# Side-chain changes in a minibinder against a DUF2124 domain-containing protein

The target is a DUF2124 domain-containing protein from Euryarchaeota.

Target sequence: MNYRGINGLLTAFVESVKDLDKEARVTFAGSVGVCTPFVELLAYSVRNKGFEMAFIPDAIVKDARKMKLIERIGYQVIDEEADPNDSDTVVILGGLAMPFSKKTAEDILKMIDEISNKKTKIIGVGFMGIFEKQSWMDRIDFDVVIDGTIDPVRIIRS

Starting binder: DREMKRQMKRVLQDLVEMVKTSGPEDARFYKLEAKKYFEAFKEMVPDDPEVIEQLREILKQVD

In silico complex, binder last:
Amino acid sequence: MNYRGINGLLTAFVESVKDLDKEARVTFAGSVGVCTPFVELLAYSVRNKGFEMAFIPDAIVKDARKMKLIERIGYQVIDEEADPNDSDTVVILGGLAMPFSKKTAEDILKMIDEISNKKTKIIGVGFMGIFEKQSWMDRIDFDVVIDGTIDPVRIIRS
Amino acid sequence: DREMKRQMKRVLQDLVEMVKTSGPEDARFYKLEAKKYFEAFKEMVPDDPEVIEQLREILKQVD
């Protein structure tokens, strides 16, 4: 499969979740503003899988919001509380690792521990090798890391 | 940082190409998200009006 550009990144994400059952619980975590449109792109790419999706802004679990596919708009984070407990997959967006987010790997581990079970798949999606640069690869036990450094998109852990 | 600004332009350009090459429903969604990306990128480089204008010119391709 050819992983090029944003479309390549979306394709890699679709592949990383292709084995999840219908109604699987997929929870995204990212920084507000910077990550939100990216999370909406990722959710849209799997819109037909029947997943139950939520977004946790800034890794603050109590702030979790539902996501819904809205006709003529696309997949959106909506202003309705979500309960991300017992997520089947947690998707960590690279914006959380950026200096401006002020989040540490320990903050992310606490969030993951709160919402995961033993079978939960942990996926990282970022740009410019951000998880490597911030040494999060050594602290967070990612099952998959998709690095969307534009052309080529890399899968640096699988 | 210069590499980050270069990547912003490439991301937005790639989204614009996805608008141009998609069917009408997908193109509508990608265009809406491209506008959101532009606003997000603007907040990341508020002190660089040249980059902001370059990003705006990229987005204009699908107005």
């Amino acid at each position: 499969m050819n992983y090029r550009g944003i479309n390549g990144l979306l394709t890699a994400f679709v592949e990383s979740v292709k084995d999840l059952d219908k109604e699987a619980r997929v929870t995204f975590a990212g920084s507000v503003g910077v990550c939100t449109p990216f999370v909406e792109l990722l959710a849209y790419s799997v819109r037909n899988k029947g997943f139950e999706m939520a977004f946790i802004p800034d890794a603050i679990v109590k702030d979790a919001r539902k996501m819904k596919l809205i006709e003529r708009i696309g997949y959106q984070v909506i202003d309705e509380e979500a309960d991300p407990n017992d997520s089947d997959t947690v998707v960590i967006l690279g914006g959380l690792a950026m200096p401006f987010s002020k989040k540490t790997a320990e903050d992310i581990l606490k969030m993951i521990d709160e919402i995961s079970n033993k079978k939960t798949k942990i996926i990282g999606v970022g740009f410019m090798g951000i998880f490597e640069k911030q040494s999060w690869m050594d602290r967070i036990d990612f099952d998959v890391v998709i690095d969307g450094t534009i052309d080529p998109v890399r899968i640096i852990r699988s | 940082d210069r590499e980050m600004k270069r990547q912003m332009k490439r991301v937005l350009q790639d989204l614009v190409e996805m608008v141009k090459t998609s069917g009408p429903e997908d193109a509508r969604f990608y265009k809406l998200e491209a506008k959101k990306y532009f606003e997000a990128f603007k907040e990341m480089v508020p002190d660089d009006p040249e980059v902001i204008e370059q990003l705006r010119e990229i987005l204009k391709q699908v107005d």

All structures here are predicted, and each outcome reflects a model's rating of the interface rather than a measurement.

## Trial 1: Q7M

Gln7, on binder helix 1, lies against target Met128 and Ile150. With methionine here, the modelled interface is essentially unchanged. The new side chain adds target Phe127, and binder Glu3 gains a salt bridge to target Lys133, without evident benefit. The starting design remains the current lead.

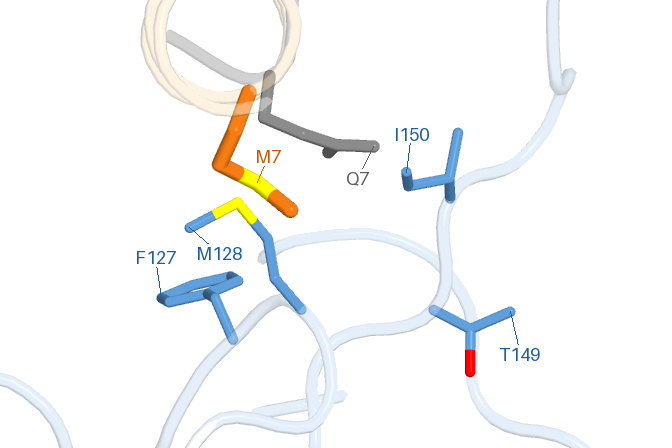
Q7M near target Phe127, Met128 and Ile150, with the old side chain gray, the new one orange and target residues blue. In every panel, a dashed line is a polar contact in that particular model; the text follows the consensus of the predictions, so the two can differ.

## Trial 2: F29L

On binder helix 2, Phe29 rests on target Leu41, Tyr44 and Gly74. The modelled interface deteriorates with leucine, so the change is dropped. Leu29 keeps the other two contacts, but both it and binder Leu15 lose target Leu41. A smaller, branched side chain probably fills this space less well.

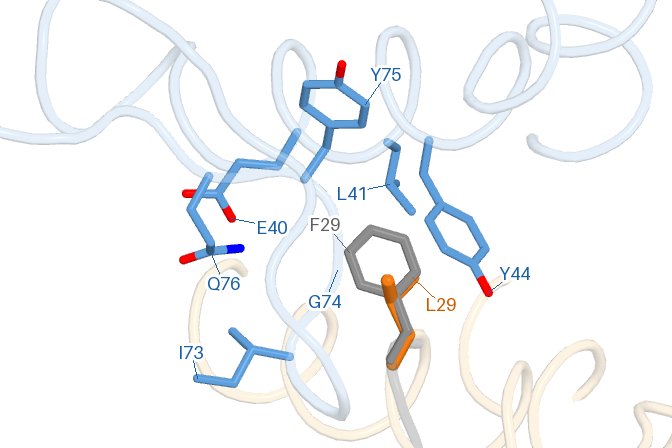
F29L beside target Leu41, Tyr44 and Gly74.

## Trial 3: L15R

Leu15 on binder helix 1 touches target Leu41. Arginine makes the modelled interface deteriorate sharply and is discarded. The prediction yields no reliable placement from which to read contacts, though burying a charge against a hydrophobic surface is a plausible cause.

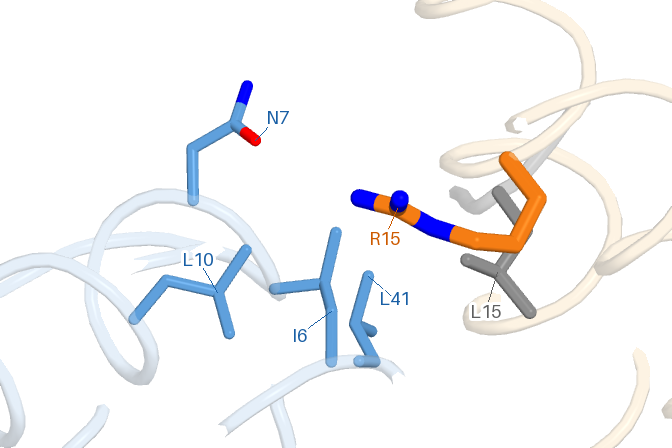
L15R with target Ile6, Leu10 and Leu41.

## Trial 4: F29Y

This change adds a hydroxyl to binder Phe29, the ring against target Leu41, Tyr44 and Gly74. The modelled interface deteriorates, and phenylalanine stays. Tyr29 retains those partners, reaches target Ile73 and hydrogen-bonds to the backbone of target Glu40. These gains do not explain the result; stripping water from the hydroxyl may cost more than the bond repays.

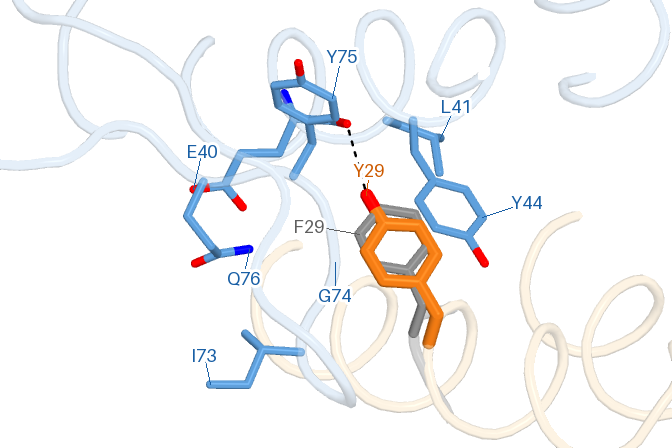
F29Y among target Glu40, Leu41, Tyr44 and Ile73.

## Trial 5: R10W

Binder Arg10, in helix 1, leans on target Ile150. Swapping in tryptophan leaves the modelled interface much as it was, and the change is not kept. Trp10 meets the same residue, so its large ring seems to find no useful extra surface.

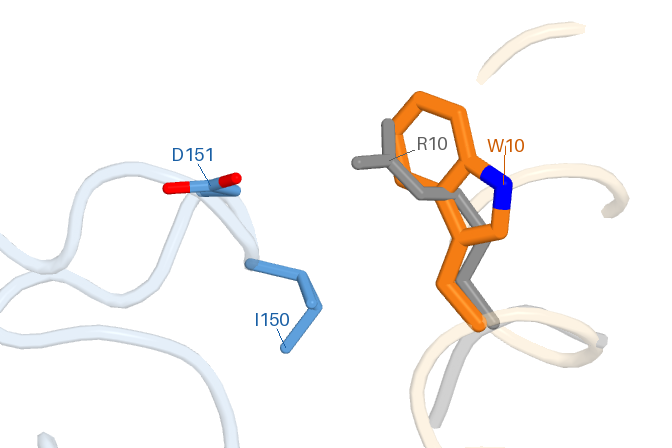
R10W next to target Ile150 and Asp151.

## Trial 6: Y30W

Tyr30 on binder helix 2 sits against target Leu41. With tryptophan, the modelled interface deteriorates severely, so tyrosine is retained. No dependable bound arrangement emerges, perhaps because the double ring is too bulky for the site.

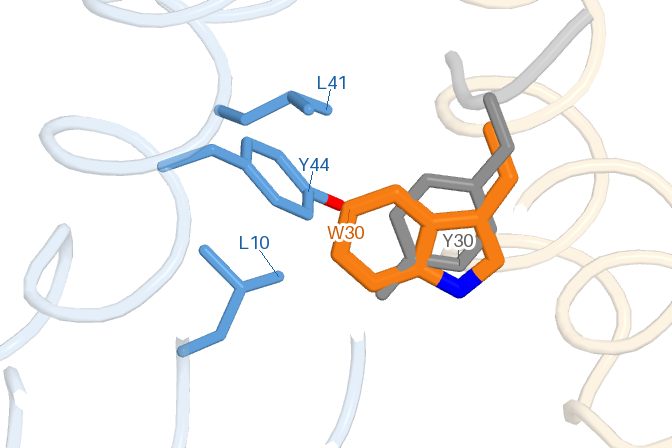
Y30W near target Leu10, Leu41 and Tyr44.

## Trial 7: L55M

Leu55 belongs to binder helix 3 and has no consistent contact with the target. On changing it to methionine, the modelled interface improves greatly, and this design becomes the current lead.

Met55 has no consistent target contact either. Elsewhere, binder Val11 gains target Phe38 and binder Ala40 gains target Gly33, while binder Leu32 loses target Ile73 and binder Tyr37 loses target Leu41. The effect appears indirect: flexible methionine may let the binder's helices settle differently.

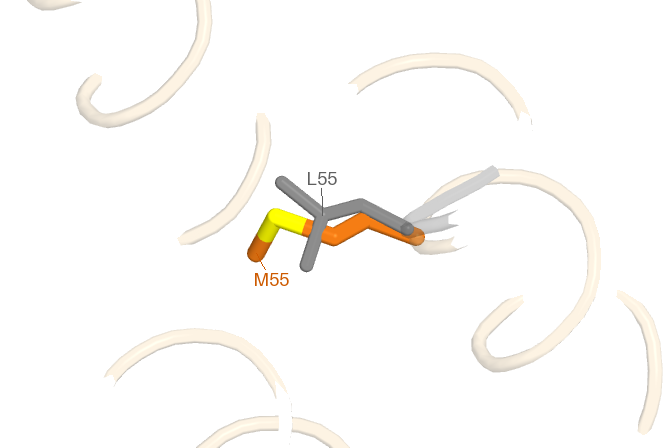
L55M, with no target residue close enough to be drawn.

## Trial 8: D26W

In the current lead, Asp26 of helix 2 touches and hydrogen-bonds to target Tyr44 and forms a salt bridge with target Arg47. The modelled interface deteriorates markedly with tryptophan, which is rejected. Trp26 lies on target Leu10 and Tyr44 without either polar link. Among other shifts, binder Val11 and Met18 lose target Ile6, suggesting that the bulky ring disturbs how helix 1 sits.

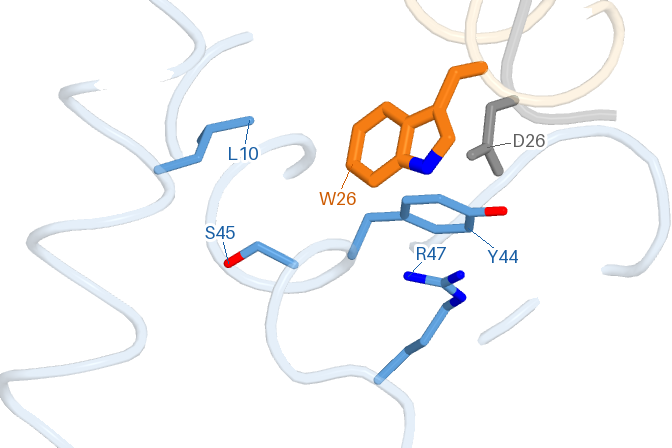
D26W beside target Leu10, Tyr44 and Arg47.

## Trial 9: R10K

Binder Arg10, still against target Ile150, becomes lysine. The modelled interface holds steady, and the current lead stands. Lys10 preserves both the positive charge and the contact, which likely makes the two interchangeable.

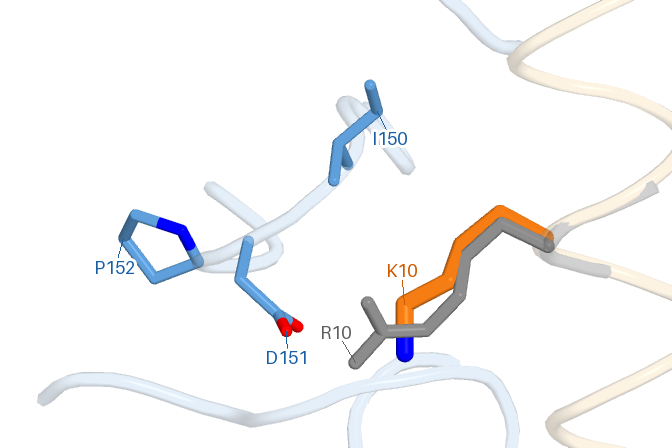
R10K with target Ile150, Asp151 and Pro152.

## Trial 10: Q7E

Binder Gln7 touches target Met128 and Ile150 and, in the current lead, hydrogen-bonds to the latter's backbone. Glutamate makes little difference to the modelled interface and is not adopted. Lacking the amide's hydrogen-bond donor, Glu7 keeps only target Met128. Either the lost bond matters little, or new contacts such as binder Met4 on target Met98 compensate.

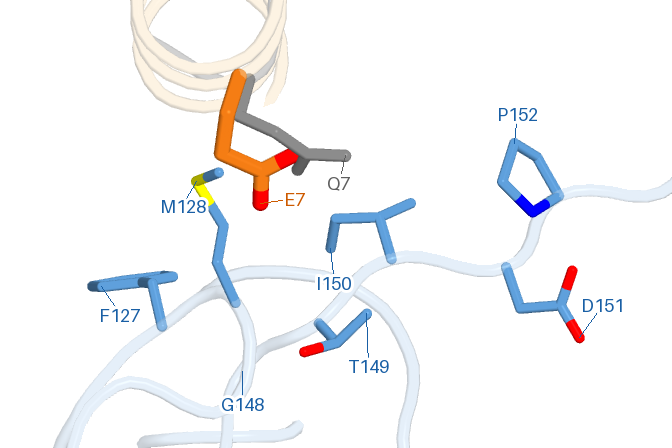
Q7E near target Phe127, Met128 and Ile150.

## Trial 11: Q7M

With Met55 now present, methionine again replaces binder Gln7, the neighbour of target Met128 and Ile150. The modelled interface neither improves nor deteriorates appreciably, so glutamine stays. Met7 gives up the backbone hydrogen bond and adds target Phe127, apparently an even trade.

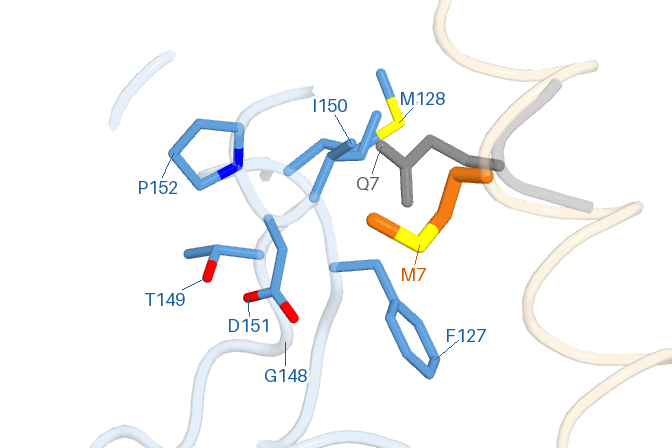
Q7M alongside target Phe127, Met128 and Ile150.

## Trial 12: M4F

Met4, early in binder helix 1, contacts target Met128. The modelled interface is about the same with phenylalanine, and the change is set aside. Phe4 spans target Met98 and Met128, but more hydrophobic contact at this end seems to count for little.

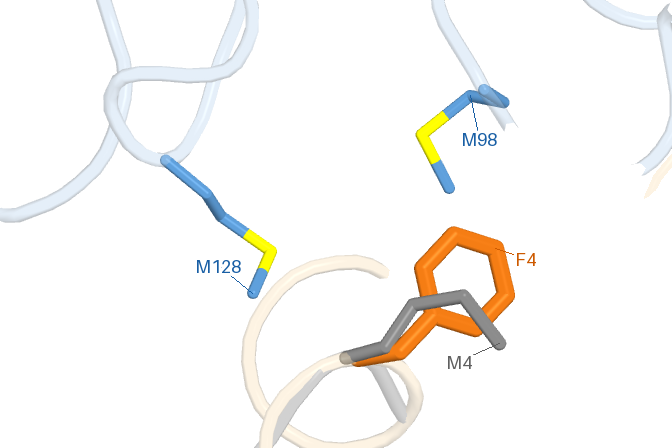
M4F next to target Met98 and Met128.

## Trial 13: D26P

Proline replaces binder Asp26, the polar partner of target Tyr44 and Arg47. No real shift in the modelled interface follows, and aspartate is kept. Pro26 only grazes target Tyr44, while binder Glu3 gains target Met128 and binder Phe29 gains target Glu40. The polar links thus look dispensable, pointing to bulk as tryptophan's likely problem here.

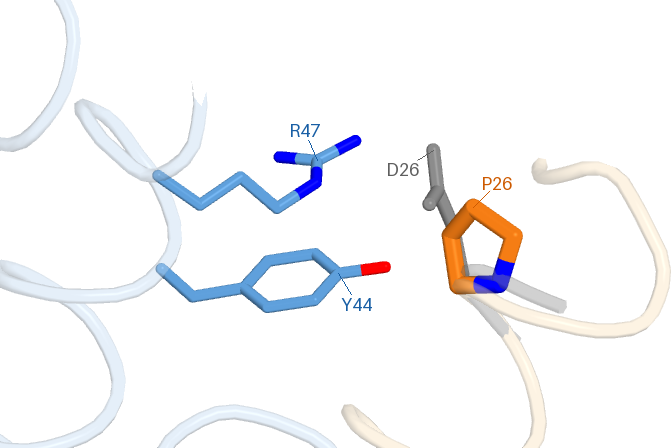
D26P with target Tyr44 and Arg47.

## Trial 14: F29Q

Binder Phe29, on target Leu41, Tyr44 and Gly74, changes to glutamine. The modelled interface stays level, leaving the current lead in place. Gln29 loses target Leu41 but reaches target Tyr75 and hydrogen-bonds to its backbone. That bond, which leucine's side chain cannot make, may offset the missing ring.

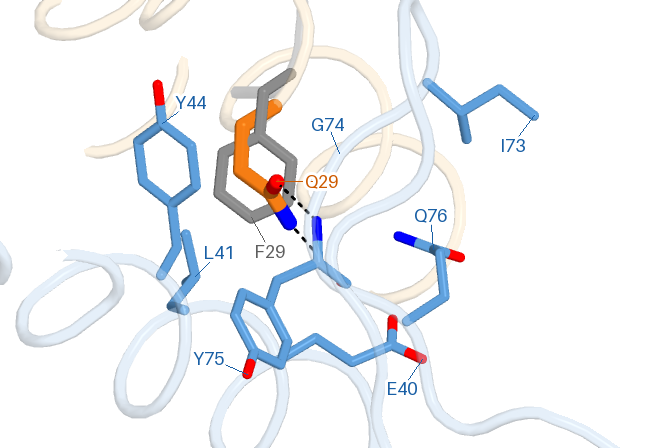
F29Q among target Leu41, Tyr44, Gly74 and Tyr75.

## Trial 15: Y30E

Glutamate takes the place of binder Tyr30, which lies on target Leu41. The modelled interface deteriorates, and the change is dropped. Glu30 scarcely reaches that leucine, binder Leu15 loses it, and binder Val11 loses target Ile6. Fresh contacts from binder Met4 and Met8 apparently cannot make up for a charge replacing the ring on this hydrophobic patch.

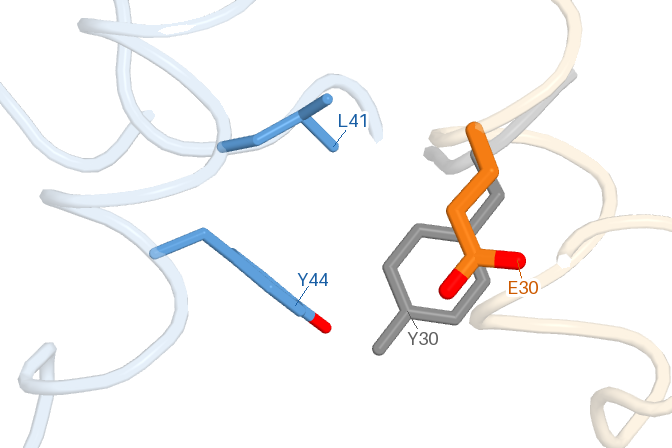
Y30E beside target Leu41 and Tyr44.

## Trial 16: R28W

Arg28 on binder helix 2 just brushes the similarly charged target Arg72. With tryptophan the modelled interface deteriorates, so arginine remains. Trp28 hydrogen-bonds to the backbone of target Arg72, which does not account for the decline; a large ring left partly exposed is one possibility.

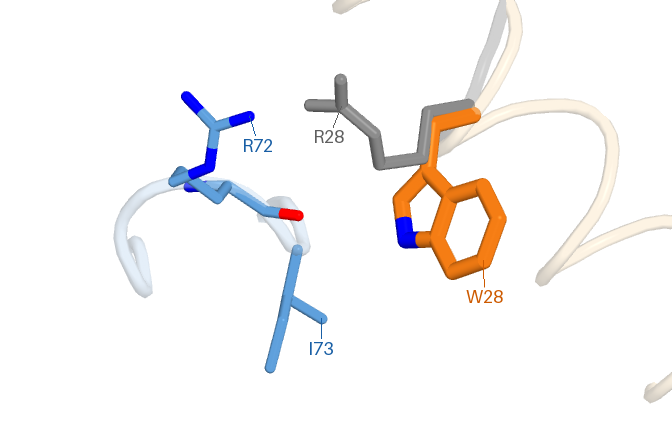
R28W near target Arg72 and Ile73.

## Trial 17: Y37L

Binder Tyr37, in helix 2, rests against target Pro37 and Phe38. Leucine improves the modelled interface and joins Met55 in the current lead. Leu37 keeps both partners, while binder Phe41 gains target Val34, binder Glu3 gains target Met128, and binder Ala40 loses target Gly33. The smaller side chain may let the helix sit more snugly.

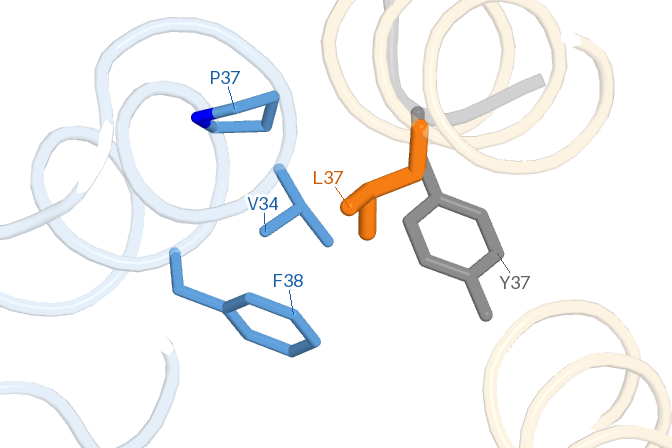
Y37L with target Val34, Pro37 and Phe38.

## Final design: L55M+Y37L

The best design overall carries L55M+Y37L. Its modelled interface improves greatly on the starting one and is predicted with confidence.

Final binder: DREMKRQMKRVLQDLVEMVKTSGPEDARFYKLEAKKLFEAFKEMVPDDPEVIEQMREILKQVD

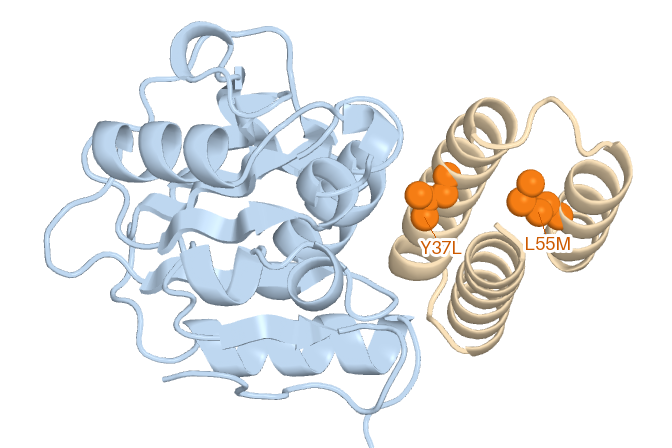
The whole final complex, with the target pale blue, the binder pale orange and the side chains of L55M+Y37L as orange spheres.

## What the predictions favor for this target

The predictions favor a mostly hydrophobic face across two binder helices. On helix 1, Val11 and Met18 cover target Ile6, whose backbone hydrogen-bonds to binder Asp14, though none of these is varied. Binder Leu15, Phe29 and Tyr30 gather around target Leu41, and this cluster is sensitive to change. Leucine is favored over arginine at 15, and tyrosine over tryptophan or glutamate at 30. Position 29 accepts phenylalanine or glutamine, while leucine and tyrosine fare worse.

Further along binder helix 2, leucine at 37 suits target Pro37 and Phe38 better than tyrosine, with binder Ala40, Phe41 and Met44 covering target Val34. The largest gain comes from methionine at binder position 55, so residues outside the contact surface deserve attention too.

Binder Glu33 and Lys36 supply hydrogen bonds to target Gln76, although their importance is untested. Binder position 26 takes a compact aspartate or proline, and positions 4, 7 and 10 tolerate the changes tried without benefit. The predictions disfavor charged side chains at binder positions 15 and 30 and tryptophan at 26, 28 or 30, and an extra contact or hydrogen bond alone is no assurance of better predicted binding.